# Side-chain changes in a nanobody directed at a YhbY family protein

The binder covers a surface made of two helical stretches, the strands beside them and their connecting loops. This surface belongs to a YhbY family RNA-binding protein from Candidatus Kinetoplastibacterium, and the binder is a nanobody of 115 residues.

Target sequence: MYNTESKNQKHDKLKINSHKLKPIVTISYKGFTLPVHKEIDVALNAHELIKIKINIKEKTEKNEIVDKICNDLNCTLIKSIGRVIVIYRENI

Starting nanobody: QVQLVESGGGLVQAGGSLRLSCAASGFTISNNQMAWYRQAPGKEREWVAAIGFITGRTKYADSVKGRFTISRDNAKNTVYLQMNSLKPEDTAVYYCYVYFLGRYWGQGTQVTVSA

A model of the two together, with the target as the first chain:
């Protein structure tokens, strides 16, 4: 029985579903600290699809943080607009 | 369907070089962080290198810094691991890895470094 949507179709659906999310983690000027890393991990475990506000104005620094989040926490970047990103990690 | 296929492994003398390739399909590497791991006999799988997709920033395990270089060719949807100054302790099966709406591993390519 073949009942599996493509990963690209799932990615698109997650992007659409993220529109109404509110940020549940905020990254301050202190950056991607160990406490922030743990907070995001817990949020991904609880919600799978989360929105994060990154209060860092410099674009290069923000991009480095996003790369680090996705690398360290094994999650997929779904959307990035301004100072807000949406990330996803399926629990099972 | 996400697939990762490694190639380029083999037998090489200490001090030699090898270039590993990871051909990806079912997703684009340009939008996803890619990594290499390795597993030596009797040991746990360990992270080796990663390359980001937004900045292209590379990271390496301390044991391979200065000797290994991760790179990517987005047009070929392929990630590379250039391994120089190889040592017997680099002997392992090398795995390509991506997290893209799930964890995906290649089947691995054997690297054997003889004294």
């Amino acid at each position: 029985m073949y009942n599996t949507e493509s990963k690209n179709q799932k990615h698109d659906k997650l992007k659409i579903n993220s529109h109404k999310l509110k940020p549940i983690v905020t990254i301050s000027y202190k950056g991607f600290t160990l406490p922030v890393h743990k907070e995001i991990d817990v949020a991904l475990n609880a919600h799978e699809l989360i929105k994060i506000k990154i209060n860092i104005k410099e674009k290069t620094e923000k991009n480095e943080i996003v790369d680090k989040i996705c690398n360290d926490l094994n999650c997929t970047l779904i959307k990035s607009i301004g100072r807000v990103i949406v990330i996803y990690r399926e629990n099972i | 369907q996400v697939q990762l296929v490694e190639s380029g492994g083999g037998l090489v003398q200490a001090g030699g070089s090898l270039r590993l390739s990871c051909a990806a399909s079912g997703f684009t590497i340009s939008n996803n962080q890619m990594a290499w791991y390795r597993q030596a006999p009797g040991k746990e799988r360990e992270w080796v290198a990663a390359i980001g997709f937004i900045t292209g920033r590379t990271k390496y395990a301390d044991s391979v810094k200065g000797r290994f270089t991760i790179s990517r060719d987005n047009a070929k949807n392929t990630v590379y691991l250039q391994m120089n100054s190889l040592k017997p302790e680099d002997t392992a099966v090398y795995y390509c890895y991506v997290y893209f709406l799930g964890r995906y591993w290649g089947q691995g390519t054997q690297v054997t470094v003889s004294a």

Numbering runs sequentially along each chain and follows no antibody scheme. Every structure here, like every gain, loss or tie in binding, is computed rather than measured.

At the outset, the binder's CDR1 and CDR2 face the target helix carrying N63, D67 and N71, while CDR3 reaches from the target's K7 and H11 across to N74, T76 and Y88. All changes are in the binder, and each mutant is compared with its parent, the best design up to that point.

## G52R and L101Q

G52R and L101Q, placed in the parent, shift predicted binding very unfavorably. The mutant has no reliable pose. In the parent, G52 of CDR2 grazes the target's D67, and L101 of CDR3 nestles among the target's K7, K10, H11, T76 and Y88, hydrogen bonding to K7 and T76 through its backbone. Arginine may crowd the first site and glutamine may be too polar for the second, but their effects cannot be separated.

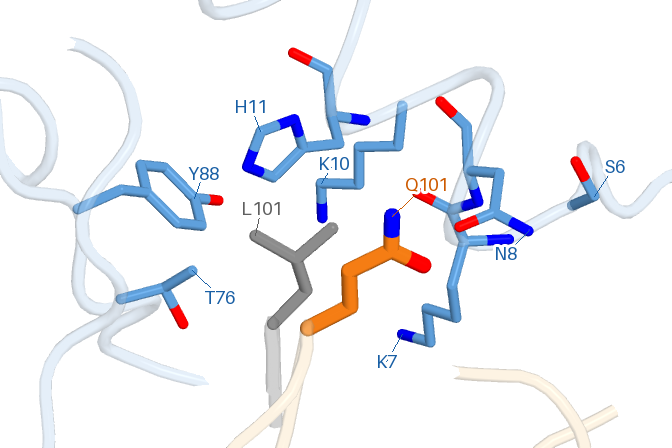
L101Q laid onto the parent's pose near K7, H11, T76 and Y88, with the old side chain gray, the new one orange and target residues blue. The close-ups each come from a single predicted structure, whose polar contacts are dashed; the text goes by what most predictions agree on, which may be fewer bonds.

## G26D and G52P

For the binder carrying G26D and G52P, predicted association is on par with the parent. G26 in CDR1 only brushes the target's N8, and aspartate finds no lasting partner. P52 rests against the target's D67, but the binder's F53 loses its backbone hydrogen bond to that residue, and K59 its salt bridge with the target's D72. Gains and losses may cancel, and the parent is retained.

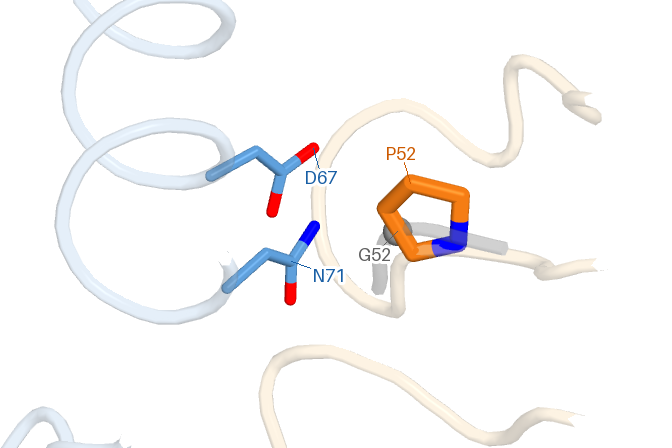
G52P beside the target's D67 and N71.

## K59V, F100E and L101I

With K59V, F100E and L101I, the binder is predicted to bind far less tightly. No dependable pose emerges. Valine cannot reproduce the salt bridge from K59 to the target's D72, glutamate puts a charge where F100 lies against the target's K7, H11 and T76, and isoleucine reshapes the closely surrounded side chain at 101. Any of these could contribute.

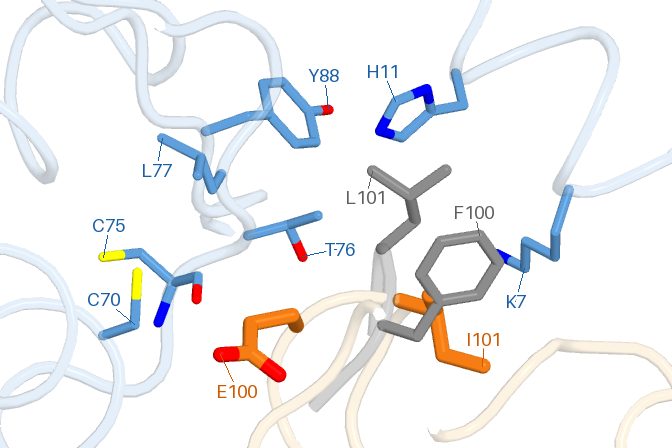
L101I and F100E laid onto the parent's pose near the target's K7, H11, T76 and Y88.

## G56R, Y99H and L101G

Introducing G56R, Y99H and L101G moves predicted binding sharply downward. The complex cannot be placed with confidence. In the parent, G56 scarcely meets the target's D67, while Y99 lies against the target's N74, C75 and R89 and hydrogen bonds to the backbone of E90. Histidine has a shorter reach, and glycine removes the side chain at 101 altogether, so lost CDR3 packing is a plausible cause.

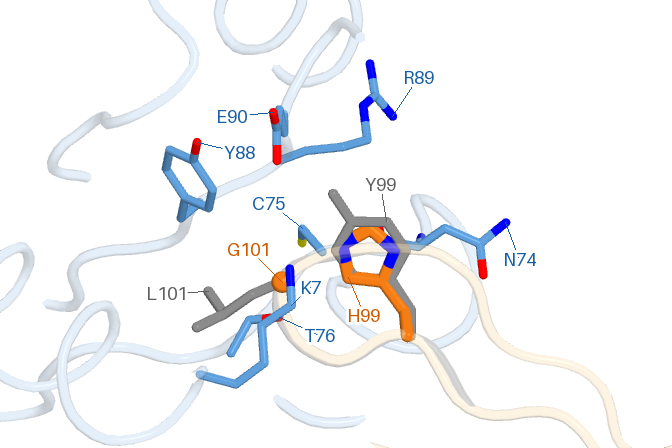
L101G and Y99H laid onto the parent's pose near the target's K7, N74, T76 and R89.

## R57S

The association of the R57S mutant is predicted to be favored over that of the parent. This CDR2 change gives up a salt bridge with the target's E64, and serine makes only glancing contact with E64, D67 and N71. Meanwhile the binder's Q33 gains packing against the target's C70. An exposed salt bridge may repay little of the cost of immobilizing a long arginine, although the contacts do not settle the matter. R57S is carried forward.

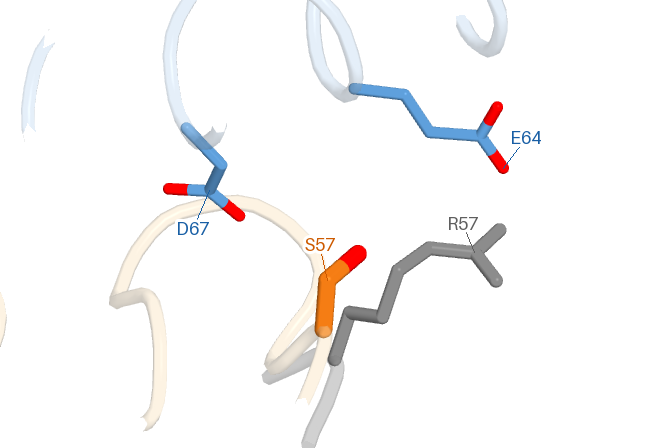
R57S near the target's E64 and D67.

## I54L

With I54L, the binder is expected to bind much more tightly. Both side chains sit against N63, V66 and D67 of the target helix, and both residues hydrogen bond to D67 through the backbone, so the contacts do not explain the gain. Leucine branches one carbon farther from the backbone and may fit this patch with less strain. The mutant becomes the parent.

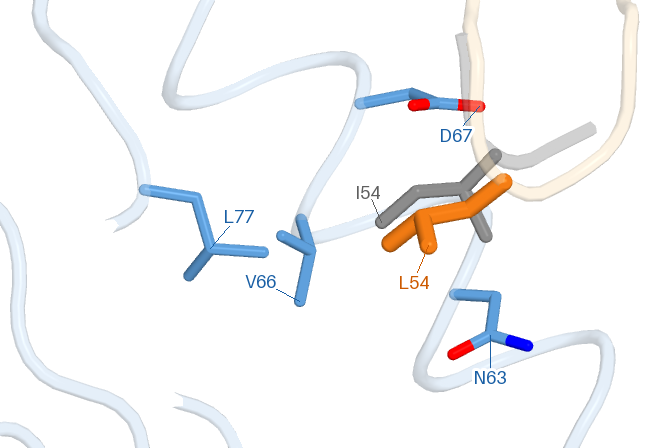
I54L among the target's N63, V66, D67 and L77.

## L101W

L101W, placed in this parent, shifts computed binding very unfavorably. No credible pose remains, and here a single change is responsible. Tryptophan is hydrophobic, like leucine, but its rigid double ring is probably too large for the space bounded by the target's K7, H11, T76 and Y88.

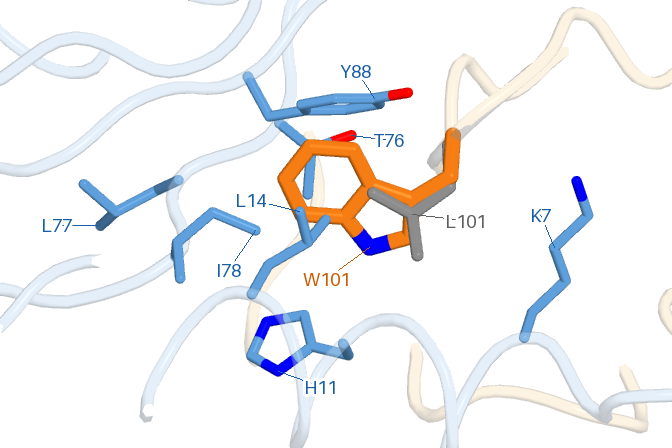
L101W laid onto the parent's pose among the target's K7, H11, L14, T76 and Y88.

## Y97E and Y104P

For the binder carrying Y97E and Y104P, predicted association is strongly disfavored relative to the parent. Its pose is undetermined. The parent's Y97 hydrogen bonds to the target's N74, and Y104 both hydrogen bonds to and leans on the target's K7. These tyrosines flank the CDR3 loop, so replacing them, one with a backbone-constraining proline, may distort the loop as well as remove contacts.

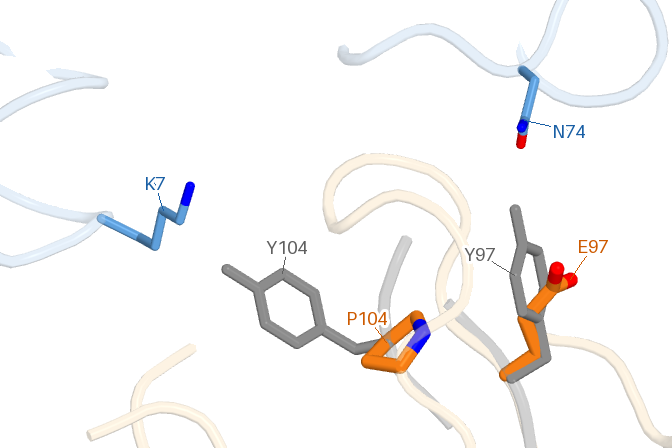
Y104P and Y97E laid onto the parent's pose near the target's K7 and N74.

## F53Y, L101I and G102Y

With F53Y, L101I and G102Y, the modelled binder holds the target far less tightly. Y53 keeps the backbone hydrogen bond to the target's D67 but loses the packing of F53 on C70 and L77, perhaps because a hydroxyl suits that nonpolar patch poorly. I101 no longer packs against the target's T76 and Y88 and loses the backbone bond to K7. Y102 reaches the target's K7 and the backbone of E5, whereas the binder's Y104 lets go of K7. The new contacts apparently cannot make up for those lost.

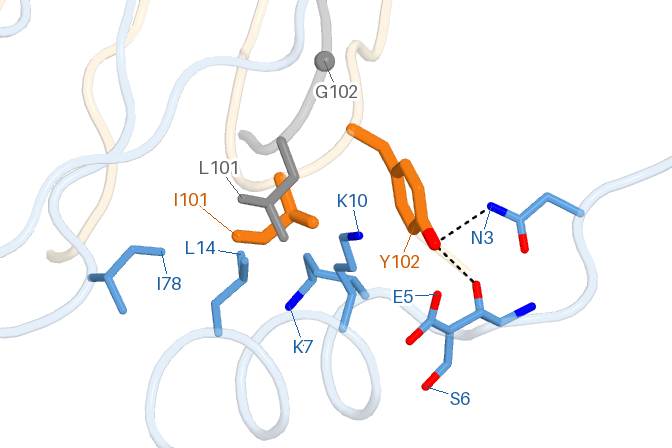
L101I and G102Y near the target's E5, K7, K10 and L14.

## Q33N and Y104E

Q33N and Y104E together shift predicted binding favorably. In CDR1, the shorter amide exchanges contact with the target's N71 for a hydrogen bond to the backbone of D67. E104 replaces the tyrosine's hydrogen bond and packing with a salt bridge to the target's K7, and the backbone of the binder's F100 also bonds to K7, although Y99 loses contact with the target's R89 and E90. An acid suits this lysine, but the pair shares the credit, and both changes are kept.

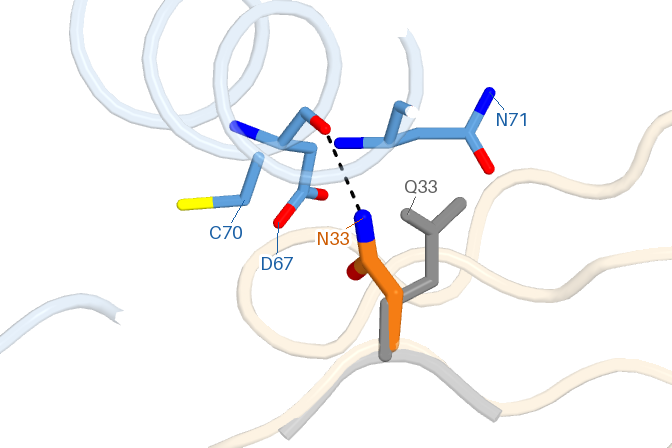
Q33N beside the target's D67, C70 and N71.

## E104Q

For the E104Q mutant, computed association is disfavored relative to the parent. Glutamine has nearly the shape of glutamate without its charge, and it hardly reaches the target's K7. The salt bridge disappears, as does the backbone bond from the binder's F100 to K7. This suggests that the negative charge itself is useful, and E104 stays.

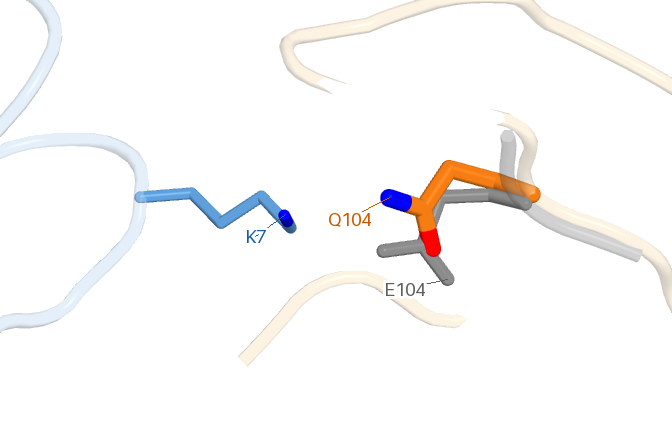
E104Q next to the target's K7.

## G56S, S57F and F100Y

With G56S, S57F and F100Y, the binder is predicted to bind more tightly. S56 has no persistent partner, but F57 lies against the target's D67, K68 and N71, covering helix surface that serine left almost untouched. Y100 preserves the phenylalanine's contacts with the target's K7, H11 and T76 and adds a hydrogen bond to N8. The binder's N33 also settles against C70 and N71, and Y99 gains a backbone bond to T76. Either aromatic change could account for the gain, and all three changes pass into the parent.

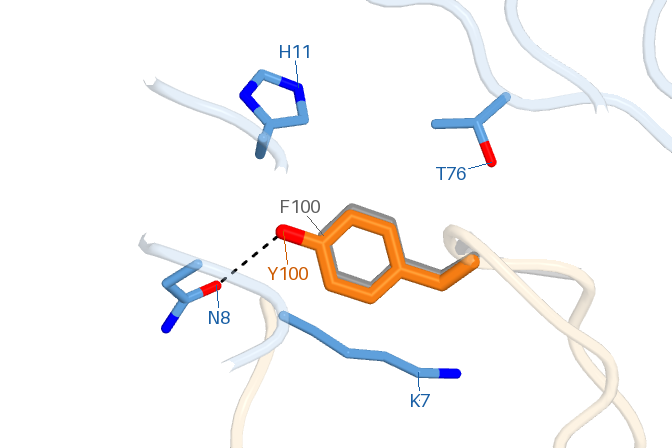
F100Y among the target's K7, N8, H11 and T76.

## E104D

E104D leaves predicted binding about where it was. The shorter acid still forms a salt bridge with the target's K7, and the binder's Y99 loses its backbone bond to T76 at no evident cost. Taken with E104Q, this implies that charge matters more than length here. The parent keeps glutamate.

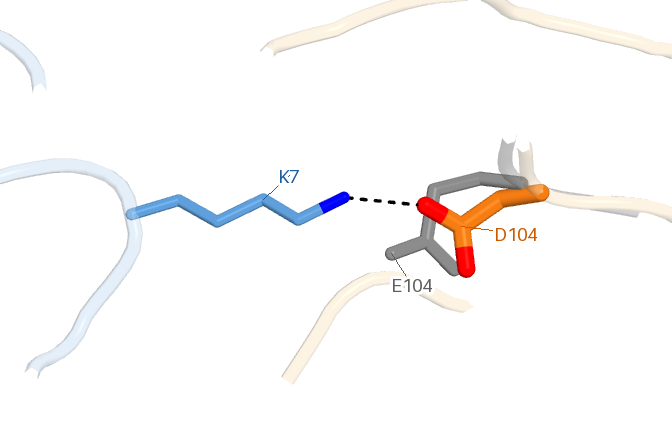
E104D next to the target's K7.

## L101F

For the binder carrying L101F, predicted association is weaker than for the parent. Phenylalanine keeps the leucine's contacts and extends to the target's L14 and I78, yet the binder's Y99 loses its hydrogen bonds to T76 and the backbone of E90. The larger ring may fit only by nudging the rest of CDR3, so touching more of the target need not mean fitting it better. Leucine is retained.

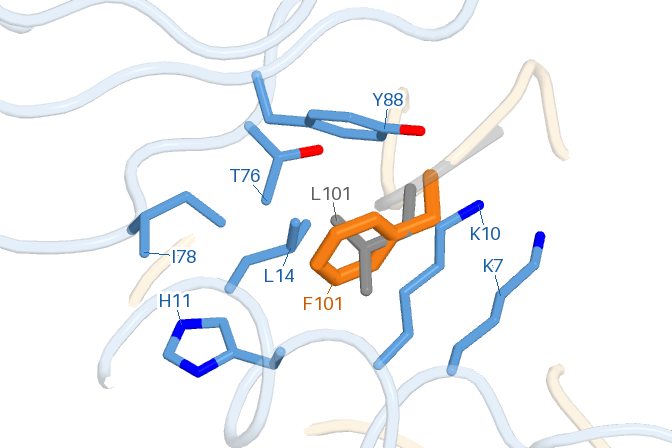
L101F among the target's K7, H11, L14, T76, I78 and Y88.

## L54F and G102D

With L54F and G102D, the binder is expected to bind less tightly. F54 trades packing on the target's D67 for packing on L77. D102 forms a salt bridge with the target's K7, which glycine only skims, but also comes near the like charge of E90. Elsewhere the binder's L101 loses its backbone bond to K7, and K59 its salt bridge with D72. Bulk at 54, repulsion at 102 or both may be responsible, and neither change is kept.

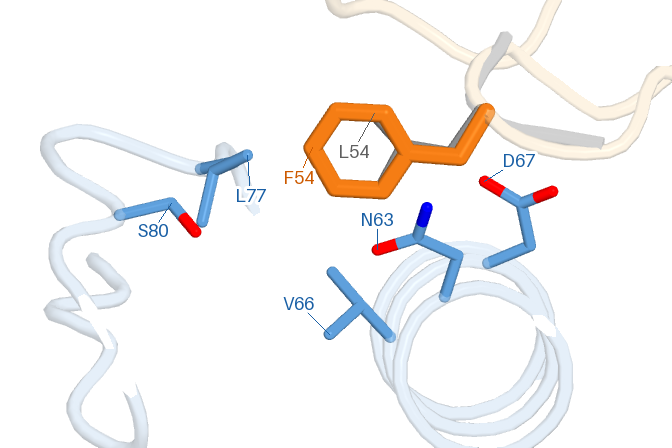
L54F near the target's N63, V66, D67 and L77.

## N33H

N33H, placed in the parent, leaves computed binding essentially unchanged. Histidine lies against the target's C70 and N71 as asparagine does, and its hydrogen bond goes to the backbone of C70 instead of D67. Either compact polar side chain seems able to find a partner on this helix. N33 remains.

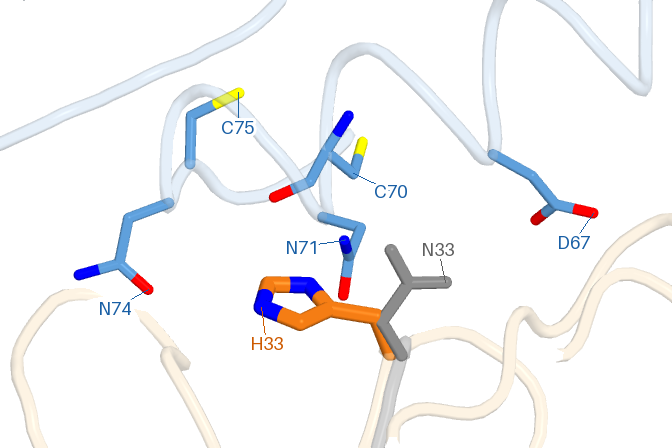
N33H beside the target's D67, C70 and N71.

## L101E

The association of the L101E mutant is predicted to be strongly disfavored relative to the parent. No trustworthy pose is found. Although the target's K7 and K10 are nearby, leucine presumably uses their hydrocarbon stems, along with H11, T76 and Y88, as a nonpolar wall. A carboxylate in that enclosure would pay heavily for shedding water.

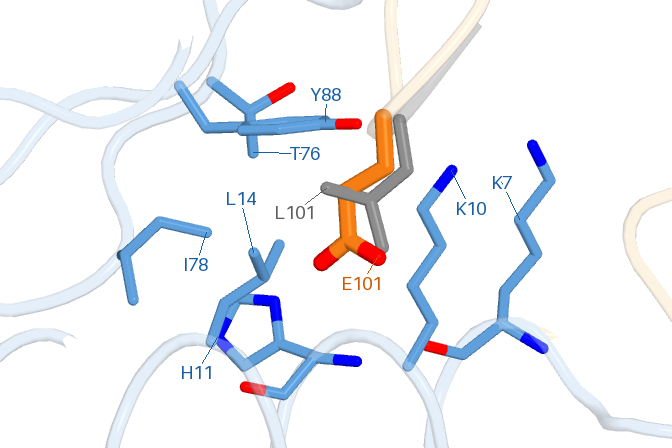
L101E among the target's K7, K10, H11, T76 and Y88.

## N33Y, F57R and Y99T

With N33Y, F57R and Y99T, the binder is predicted to bind far less tightly. Y33 engages the target's N71 but gives up D67 and C70. R57 restores the salt bridge with the target's E64 at the expense of the phenylalanine's packing, echoing the earlier comparison of arginine with serine. T99 still meets the target's N74 and C75 but loses R89 and the hydrogen bonds to T76 and E90, and the binder's Y100 comes away from T76. The loss is probably spread across the loops, and the parent stands.

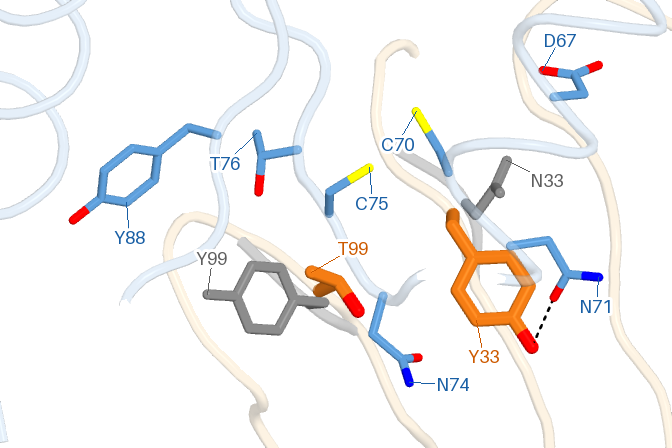
Y99T and N33Y near the target's D67, C70, N71, N74, C75 and T76.

## The resulting design

The best design is the one obtained with G56S, S57F and F100Y. Relative to the start it carries Q33N, I54L, G56S, R57F, F100Y and Y104E. Its interface is modelled with confidence, and its predicted binding is far better than that of the starting nanobody.

Final nanobody: QVQLVESGGGLVQAGGSLRLSCAASGFTISNNNMAWYRQAPGKEREWVAAIGFLTSFTKYADSVKGRFTISRDNAKNTVYLQMNSLKPEDTAVYYCYVYYLGREWGQGTQVTVSA

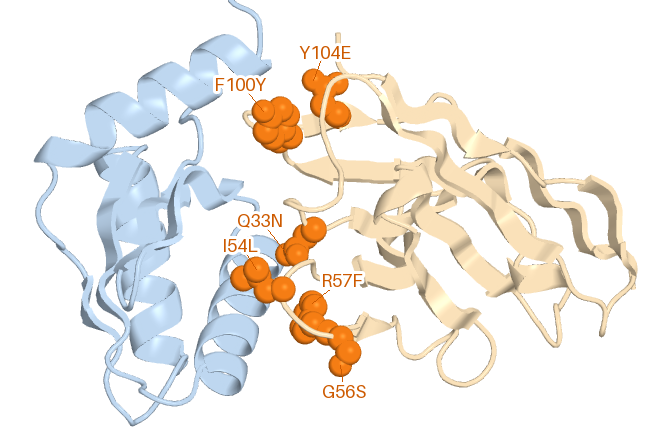
The whole final complex, with the target pale blue, the binder pale orange and side chains that differ from the start as orange spheres.

## What the predictions favor on this target

Along the helix that carries the target's D67, the predictions favor hydrophobic side chains of well-matched shape. Leucine at binder position 54 gives the largest gain from a single change, with F53 lying on the target's C70 and L77 and the backbones of binder residues 53 to 55 hydrogen bonding to D67. Position 33 accepts asparagine or histidine. At 57, serine is preferred to arginine despite the lost salt bridge, and phenylalanine belongs to a further improved combination.

Around the target's K7, H11, T76 and Y88, the predictions favor leucine at binder position 101, where phenylalanine is worse and tryptophan and glutamate are far worse. An acid of either length at 104 suits the target's K7 better than neutral glutamine. The best design also keeps tyrosines at 97, 99 and 100, spanning the target from N74 to N8, although none is tested alone.

The clearest things to avoid are extra bulk or negative charge at 101 and neutralizing the acid at 104. Smaller residues at 99, proline at 104, an acid at 102 near the target's E90 and a hydroxyl on F53 also warrant caution, though each appears only alongside other changes.